Scientist: The target is bacterial dTDP-4-dehydrorhamnose 3,5-epimerase: MKFIPSFIPGCFEIQPTVLEDQRGLFVKTFHEQIFAQYGLETHFAEEYYSKSYQGVLRGLHFQVPPHDHAKLVYCLVGQVKDVVVDLRLGSPTYGKFASFILSAEKASMVYIPRGLAHGFYTLSDSATMVYKVTSVYSPPHDTGIRWDSVGIDWPSDNPIISERDRQFETFAAFNSPFRF

The starting minibinder is: MTNDEFLFEALITILTLGIAEAYKEGEDKLADEIEELLKEYIKLGPNKEKYYLHAAILFQLADKSGSDAVFDFVAGLYLKYTEEYKEFRKRNGQ

In silico complex, binder last:
């Protein structure tokens, strides 16, 4: 399991070991002790997955304190462009974003620390994204910033996106509650 | 010493020792690439954003080389300095 730091502090691309033979493959997506060695949170309170069709964009999502959380995300089926945005005041990378190509084929994952927004664009015919989060869904605290307000080079100017995600405030208007 | 100065010295150390480890492992191309990265980083001086950017570049170089030995070596140093930086910030009331 290889942990590759991104330029956004505390955000890692994770490359798990893939063991493959005639029966198929085995992938360990989480190991408590190894994650703890990298200073990552290890107590995942909730796990879920989504299926999205080609051209679907979800994001840019986060939960605000005191219900903020870290996320471990990976693409179990298909391929996505995954993006995180640093919303932590005082961060050397405040307002910067990092992009990752996540696919079932690469088996790569992203660890997203507290205070980052997250979204993705579906590149394949469909994609299944799995999420492990360190605090449970809290509707009053679940919010976002607008997908097109950060300067992200999305593959489309006209993605398929929910009305809720379309209506988020811009990054420029956002008053961040997060501190680095 | 400032936070920027702490991080600057830490990454210079990581890059310098990473060059030596790459030569030890016979990864001369990787060693040359890290040396060029070190030269560019020194020119920038103490800057927190440049620390994280150049650390990310180092890990991309080590990963692309296929040398797990060099990758694991620089990862160990990075983790060590990440913990020392947290302690340094706490002592300075941050």
């Amino acid at each position: 399991m290889k942990f590759i730091p991104s330029f956004i502090p505390g955000c890692f691309e994770i490359q798990p070991t893939v063991l493959e033979d005639q029966r198929g493959l085995f992938v360990k997506t989480f190991h408590e002790q190894i994650f703890a060695q990298y200073g990552l949170e290890t107590h995942f309170a909730e796990e879920y997955y989504s299926k999205s069709y080609q051209g679907v964009l979800r994001g840019l999502h986060f939960q605000v304190p005191p219900h903020d959380h870290a996320k471990l995300v990976y693409c179990l089926v298909g391929q996505v462009k995954d993006v995180v945005v640093d919303l932590r005041l005082g961060s050397p990378t405040y307002g910067k974003f990092a992009s990752f190509i996540l696919s079932a084929e690469k088996a790569s994952m992203v660890y997203i620390p507290r205070g980052l927004a997250h979204g993705f664009y579906t590149l394949s015919d469909s994609a299944t994204m799995v999420y492990k989060v360190t605090s449970v869904y809290s509707p009053p605290h679940d919010t976002g910033i607008r997908w097109d307000s950060v300067g992200i080079d999305w593959p489309s100017d006209n993605p398929i996106i929910s009305e809720r995600d379309r209506q988020f405030e811009t990054f420029a208007a956002f008053n961040s509650p997060f501190r680095f | 010493m400032t936070n920027d100065e702490f991080l600057f010295e830490a990454l210079i150390t990581i890059l310098t020792l990473g060059i030596a480890e790459a030569y030890k492992e016979g990864e001369d191309k990787l060693a040359d690439e890290i040396e060029e990265l070190l030269k560019e980083y020194i020119k920038l001086g103490p800057n927190k954003e440049k620390y994280y950017l150049h650390a990310a570049i180092l890990f991309q170089l080590a990963d692309k080389s296929g040398s797990d030995a060099v990758f694991d070596f620089v990862a160990g140093l990075y983790l060590k300095y990440t913990e020392e930086y947290k302690e340094f910030r706490k002592r300075n009331g941050q």

Colleague: Every structure and binding outcome here is computed rather than measured.

Scientist: What does F59H do, in the binder's third helix?

Colleague: It is predicted to diminish binding sharply. F59 rests against target P5, whereas the histidine variant has no reliable pose. A smaller, more polar ring may cover proline less well, at least in this sequence. The starting design stays.

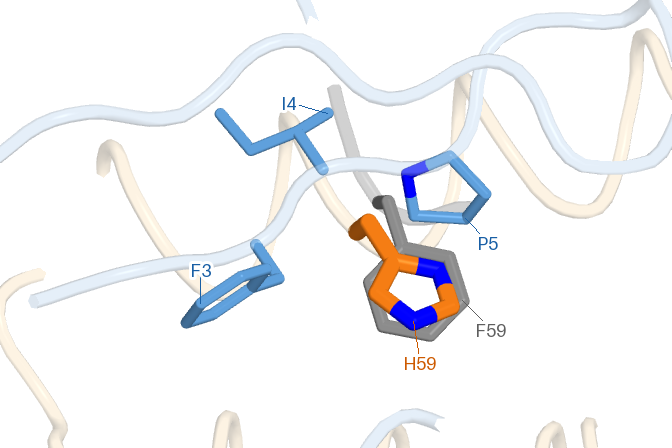
F59H near target F3, I4 and P5, with the old side chain gray, the new one orange and target residues blue. These views use one predicted model apiece and draw its polar contacts as dashes; only those that persist from model to model count as bonds in the text.

Scientist: What about E49A/Y52T/Y78S?

Colleague: Predicted binding falls steeply. Binder E49 forms a salt bridge with target K96, Y52 lies against target F7, P9 and P92, and Y78 meets target P5. The short replacements plausibly strip away both charge pairing and packing, and no clear binding mode remains.

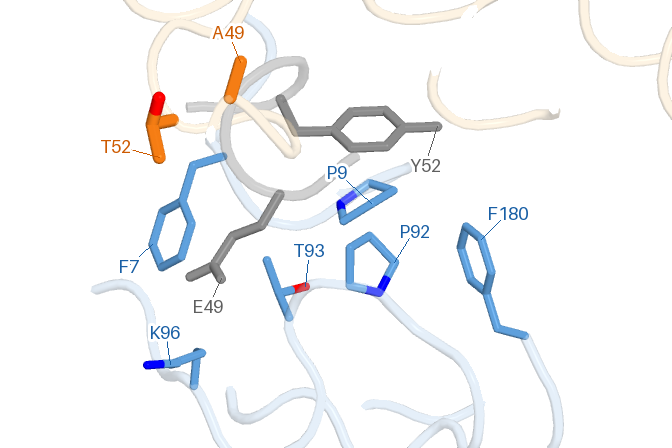
Y52T/E49A overlaid on the earlier pose, near target F7, P9, P92 and K96.

Scientist: And Q60F/D68E/F71W?

Colleague: That is also expected to diminish binding greatly. Binder Q60 has no stable contact, but D68 pairs with target K2, and F71 packs against target K2 and I4. The larger side chains may crowd this patch, though the variant's placement is too uncertain to tell.

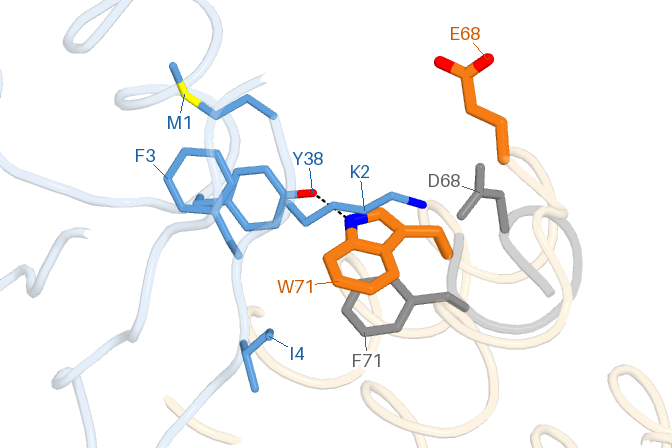
F71W/D68E near target K2, F3, I4 and Y38.

Scientist: How does L17E fare, in the binder's first helix?

Colleague: It is predicted to boost binding and is carried forward. Neither leucine nor glutamate here touches the target steadily, and binder L53 loses its contact with target F7, so the contacts don't explain the gain.

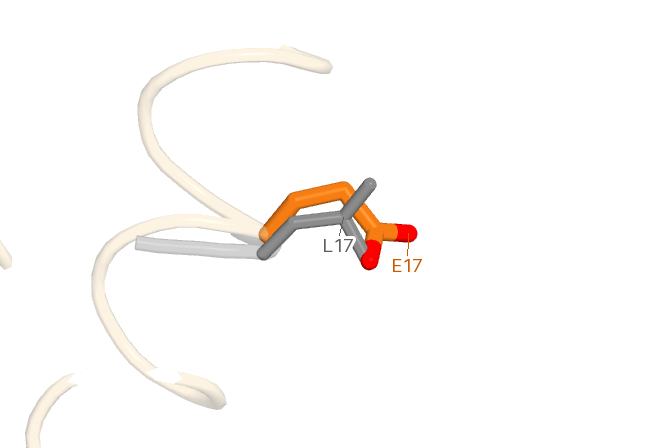
L17E, with no target residue close enough to draw.

Scientist: On that background, what does K48A/E49L/Y52E do?

Colleague: Modelled binding drops far below that of the best design so far. Binder K48 and Y52 both lean on target P92, while E49 only grazes it. The variant has no dependable pose, perhaps because glutamate puts a charge where tyrosine covers nonpolar rings.

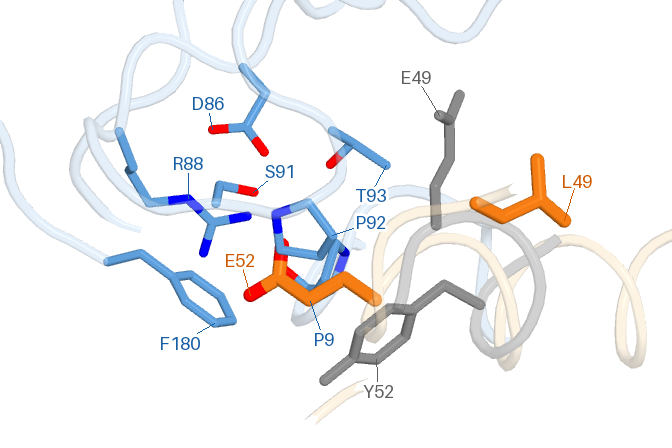
Y52E/E49L overlaid on the earlier pose, near target P9, P92 and F180.

Scientist: What happens with K48A/F59H/E83K?

Colleague: This step is predicted to boost binding greatly, and all three mutations are kept. Binder A48 retains the contact with target P92, and H59 the one with target P5. In the fourth helix, K83 brushes target Q37, where glutamate has no steady partner. Binder E49 regains its salt bridge with target K96, and L53 its packing against target F7. No single mutation can take the credit, but F59H, harmful alone in the starting design, is evidently tolerated in this company.

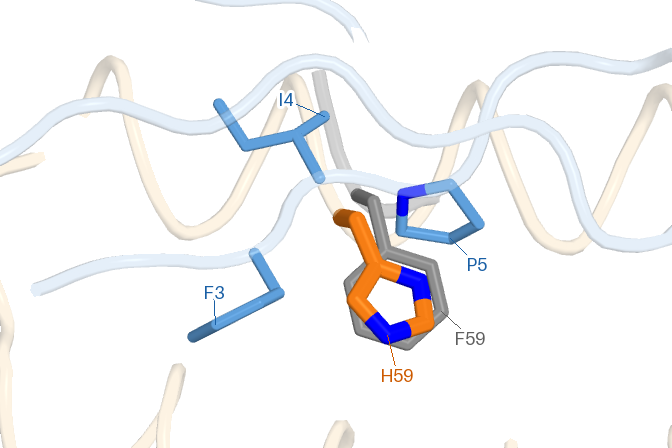
F59H near target F3, I4 and P5.

Scientist: What comes of Y52W?

Colleague: It is expected to diminish binding severely. Tyrosine fits against target F7, P9 and P92, but with tryptophan the binder cannot be placed reliably. The double ring may be the wrong shape for that space.

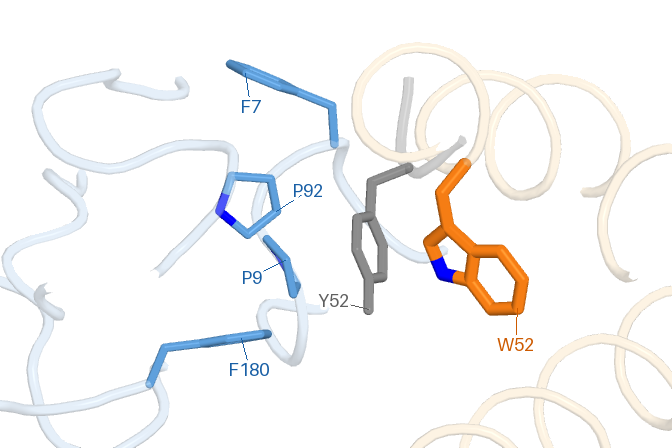
Y52W overlaid on the earlier pose, near target F7, P9, P92 and F180.

Scientist: And A48Y?

Colleague: The prediction is a large loss of binding. Alanine sits against target P92, and tyrosine leaves no convincing complex, which suggests little room for a rigid ring.

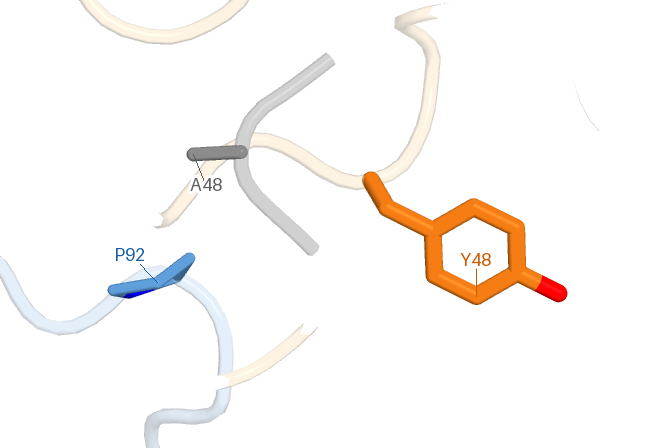
A48Y overlaid on the earlier pose, beside target P92.

Scientist: What about A48L at the same position?

Colleague: It too is predicted to diminish binding greatly, so alanine stays. Leucine still meets target P92, and binder D68 gains a salt bridge with target K2, so the contacts don't account for the loss. Branched bulk may fit less comfortably than alanine or flexible lysine.

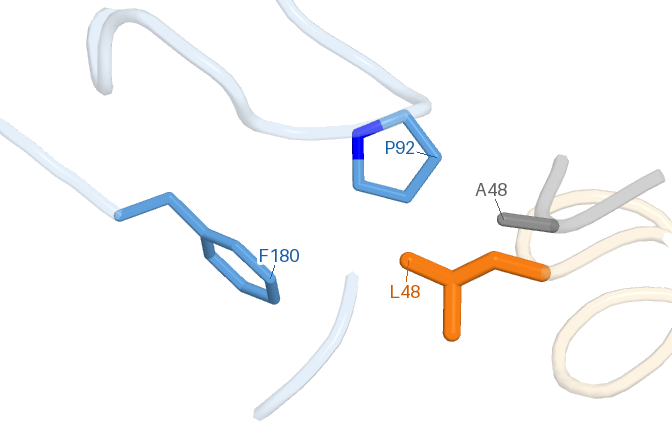
A48L near target P92 and F180.

Scientist: What does Y23R do, in the binder's first helix?

Colleague: It boosts predicted binding and joins the best design so far. Neither residue has a lasting target contact, although binder D68 picks up its salt bridge with target K2. The effect is presumably indirect, and A48L shows that this bridge alone guarantees no gain.

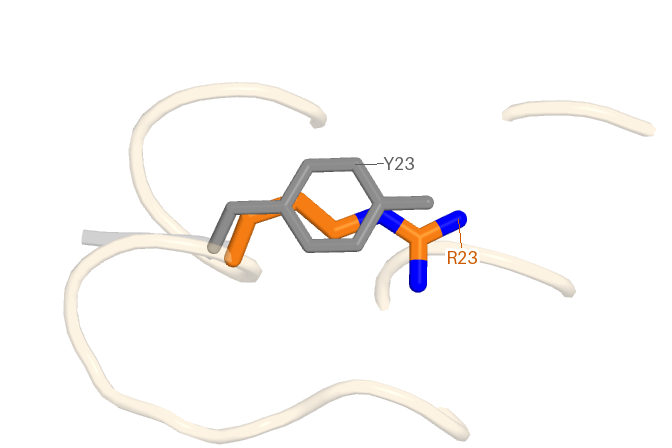
Y23R, with no target residue close enough to draw.

Scientist: How does Y52F compare?

Colleague: It is predicted to diminish binding sharply. Phenylalanine keeps the contacts with target P9 and P92 but loses target F7. Only the hydroxyl is removed, so that group may help seat the ring or extend its reach.

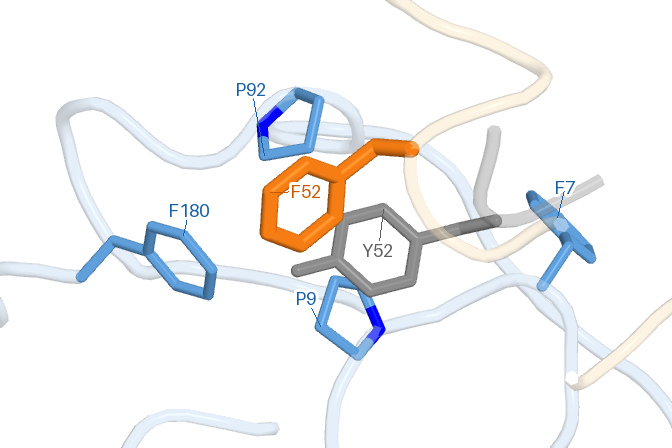
Y52F near target F7, P9, P92 and F180.

Scientist: And F71A, in the binder's fourth helix?

Colleague: Computed binding is much weaker. Phenylalanine lies against target K2 and I4, while alanine holds no steady contact. A methyl group is probably too short to reach the isoleucine and the nonpolar stem of the lysine.

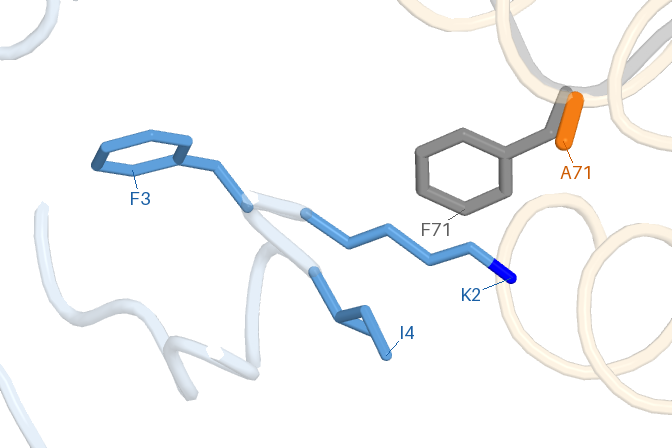
F71A near target K2, F3 and I4.

Scientist: What is the result of E49V/Y52L/D63I?

Colleague: The set is expected to diminish binding heavily, and its pose is unresolved. It removes the acids that pair with target K96 and K2, along with the ring that covers target F7, P9 and P92. Any of those losses could matter.

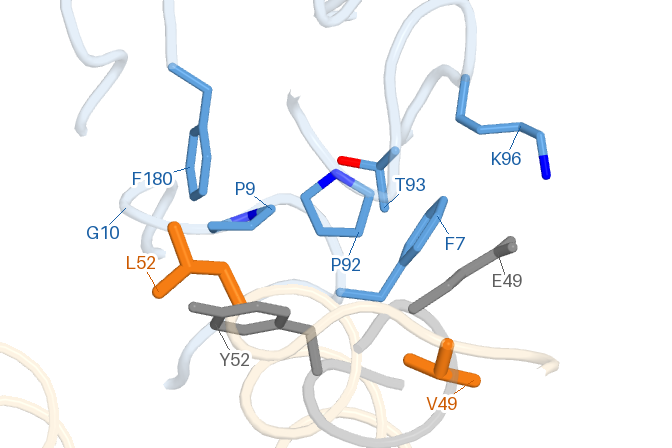
Y52L/E49V overlaid on the earlier pose, near target F7, P9, P92 and K96.

Scientist: What about F71W by itself?

Colleague: Predicted binding falls a long way. Phenylalanine's packing against target K2 and I4 gives way to an uncertain pose. Taken with F71A, this suggests a site that needs a side chain of about phenylalanine's size.

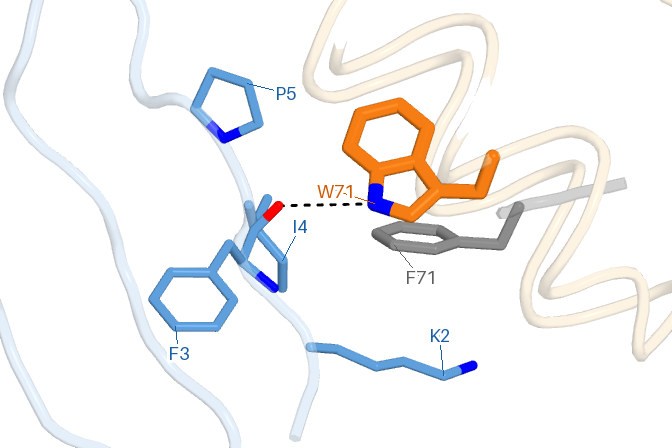
F71W near target K2, F3, I4 and P5.

Scientist: How does E49Y/Q60F/Y78M do?

Colleague: It is predicted to diminish binding greatly. Beforehand, binder E49 pairs with target K96, Q60 skims target I4 and Y78 rests on target P5. Afterwards there is no trustworthy pose. Lost charge and altered packing may both contribute.

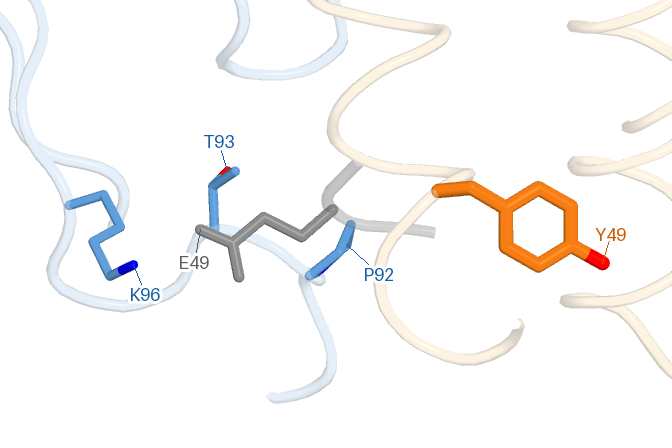
E49Y overlaid on the earlier pose, near target P92, T93 and K96.

Scientist: And A56T/D63R/Y78V?

Colleague: A steep decline in binding is predicted, with no settled pose. Binder A56 nestles against target S6 and F7, where threonine may be crowded. D63R puts a positive charge where aspartate pairs with target K2, and valine may fall short of target P5. This step cannot separate those effects.

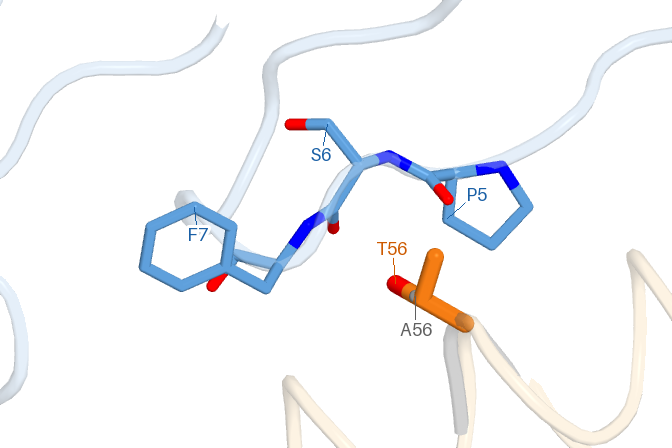
A56T overlaid on the earlier pose, near target P5, S6 and F7.

Scientist: What does E49Y do alone?

Colleague: It strongly diminishes modelled binding. Glutamate touches target P92 and pairs with target K96, whereas the tyrosine variant has no reliable placement. Losing the charge, adding a bulky ring, or both could be responsible.

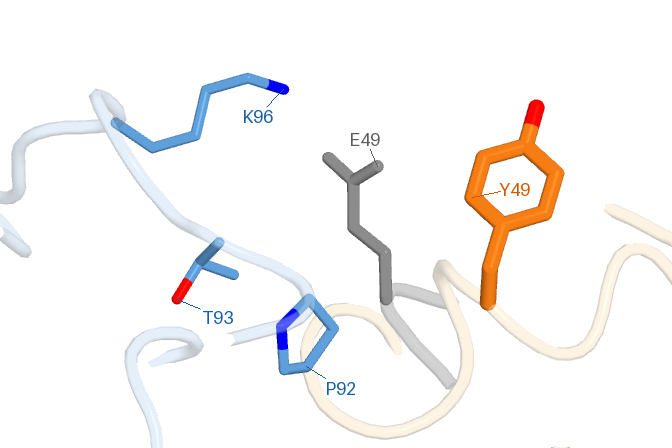
E49Y overlaid on the earlier pose, beside target P92, T93 and K96.

Scientist: What about D63N/F71D/Y78S?

Colleague: That is expected to diminish binding severely, and no clear complex emerges. Asparagine lacks the charge that pairs with target K2, while aspartate and serine replace rings that cover target K2, I4 and P5. Small polar groups probably cannot supply that packing.

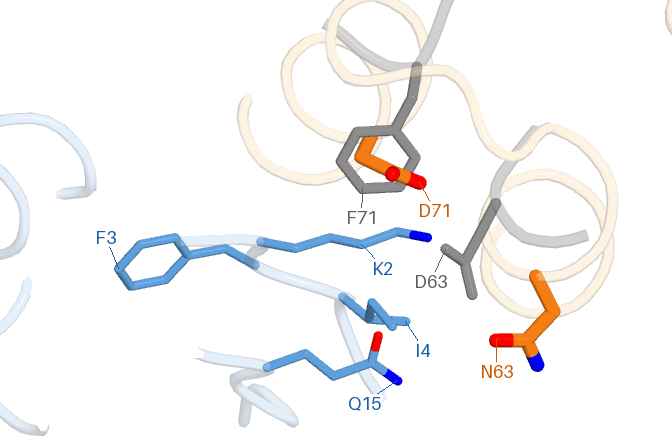
F71D/D63N near target K2, F3, I4 and Q15.

Scientist: Which design is best overall?

Colleague: The one carrying L17E/Y23R/K48A/F59H/E83K, which has a confidently modelled interface and is predicted to bind far better than the start: MTNDEFLFEALITILTEGIAEARKEGEDKLADEIEELLKEYIKLGPNAEKYYLHAAILHQLADKSGSDAVFDFVAGLYLKYTKEYKEFRKRNGQ

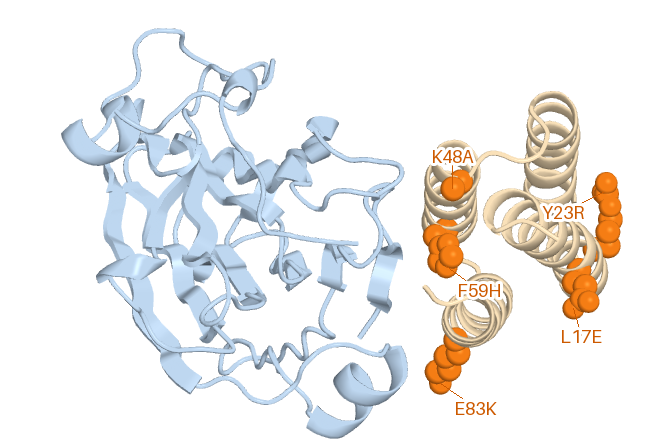
The whole final complex, with the target pale blue, the binder pale orange and side chains that differ from the start as orange spheres.

Scientist: So what does this target want from a binder?

Colleague: The predictions favor closely fitted packing from the binder's third and fourth helices, flanked by acids. The clearest preferences are tyrosine at 52, against target F7, P9 and P92, phenylalanine at 71, against target K2 and I4, and glutamate at 49, paired with target K96. At 48, beside target P92, alanine is preferred to leucine or tyrosine.

Other positions have support only from contacts and combined mutations: binder D63 and D68 pair with target K2, small A56 fits against target S6 and F7, and Y78 covers target P5. Histidine at binder 59 also meets that proline, but its success depends on the surrounding sequence. Away from the interface, binder E17 and R23 each improve predicted binding.

The predictions argue against resizing the rings at 52 and 71, even by dropping tyrosine's hydroxyl, against branched or aromatic bulk at 48, and against giving up the acids that face the target's lysines.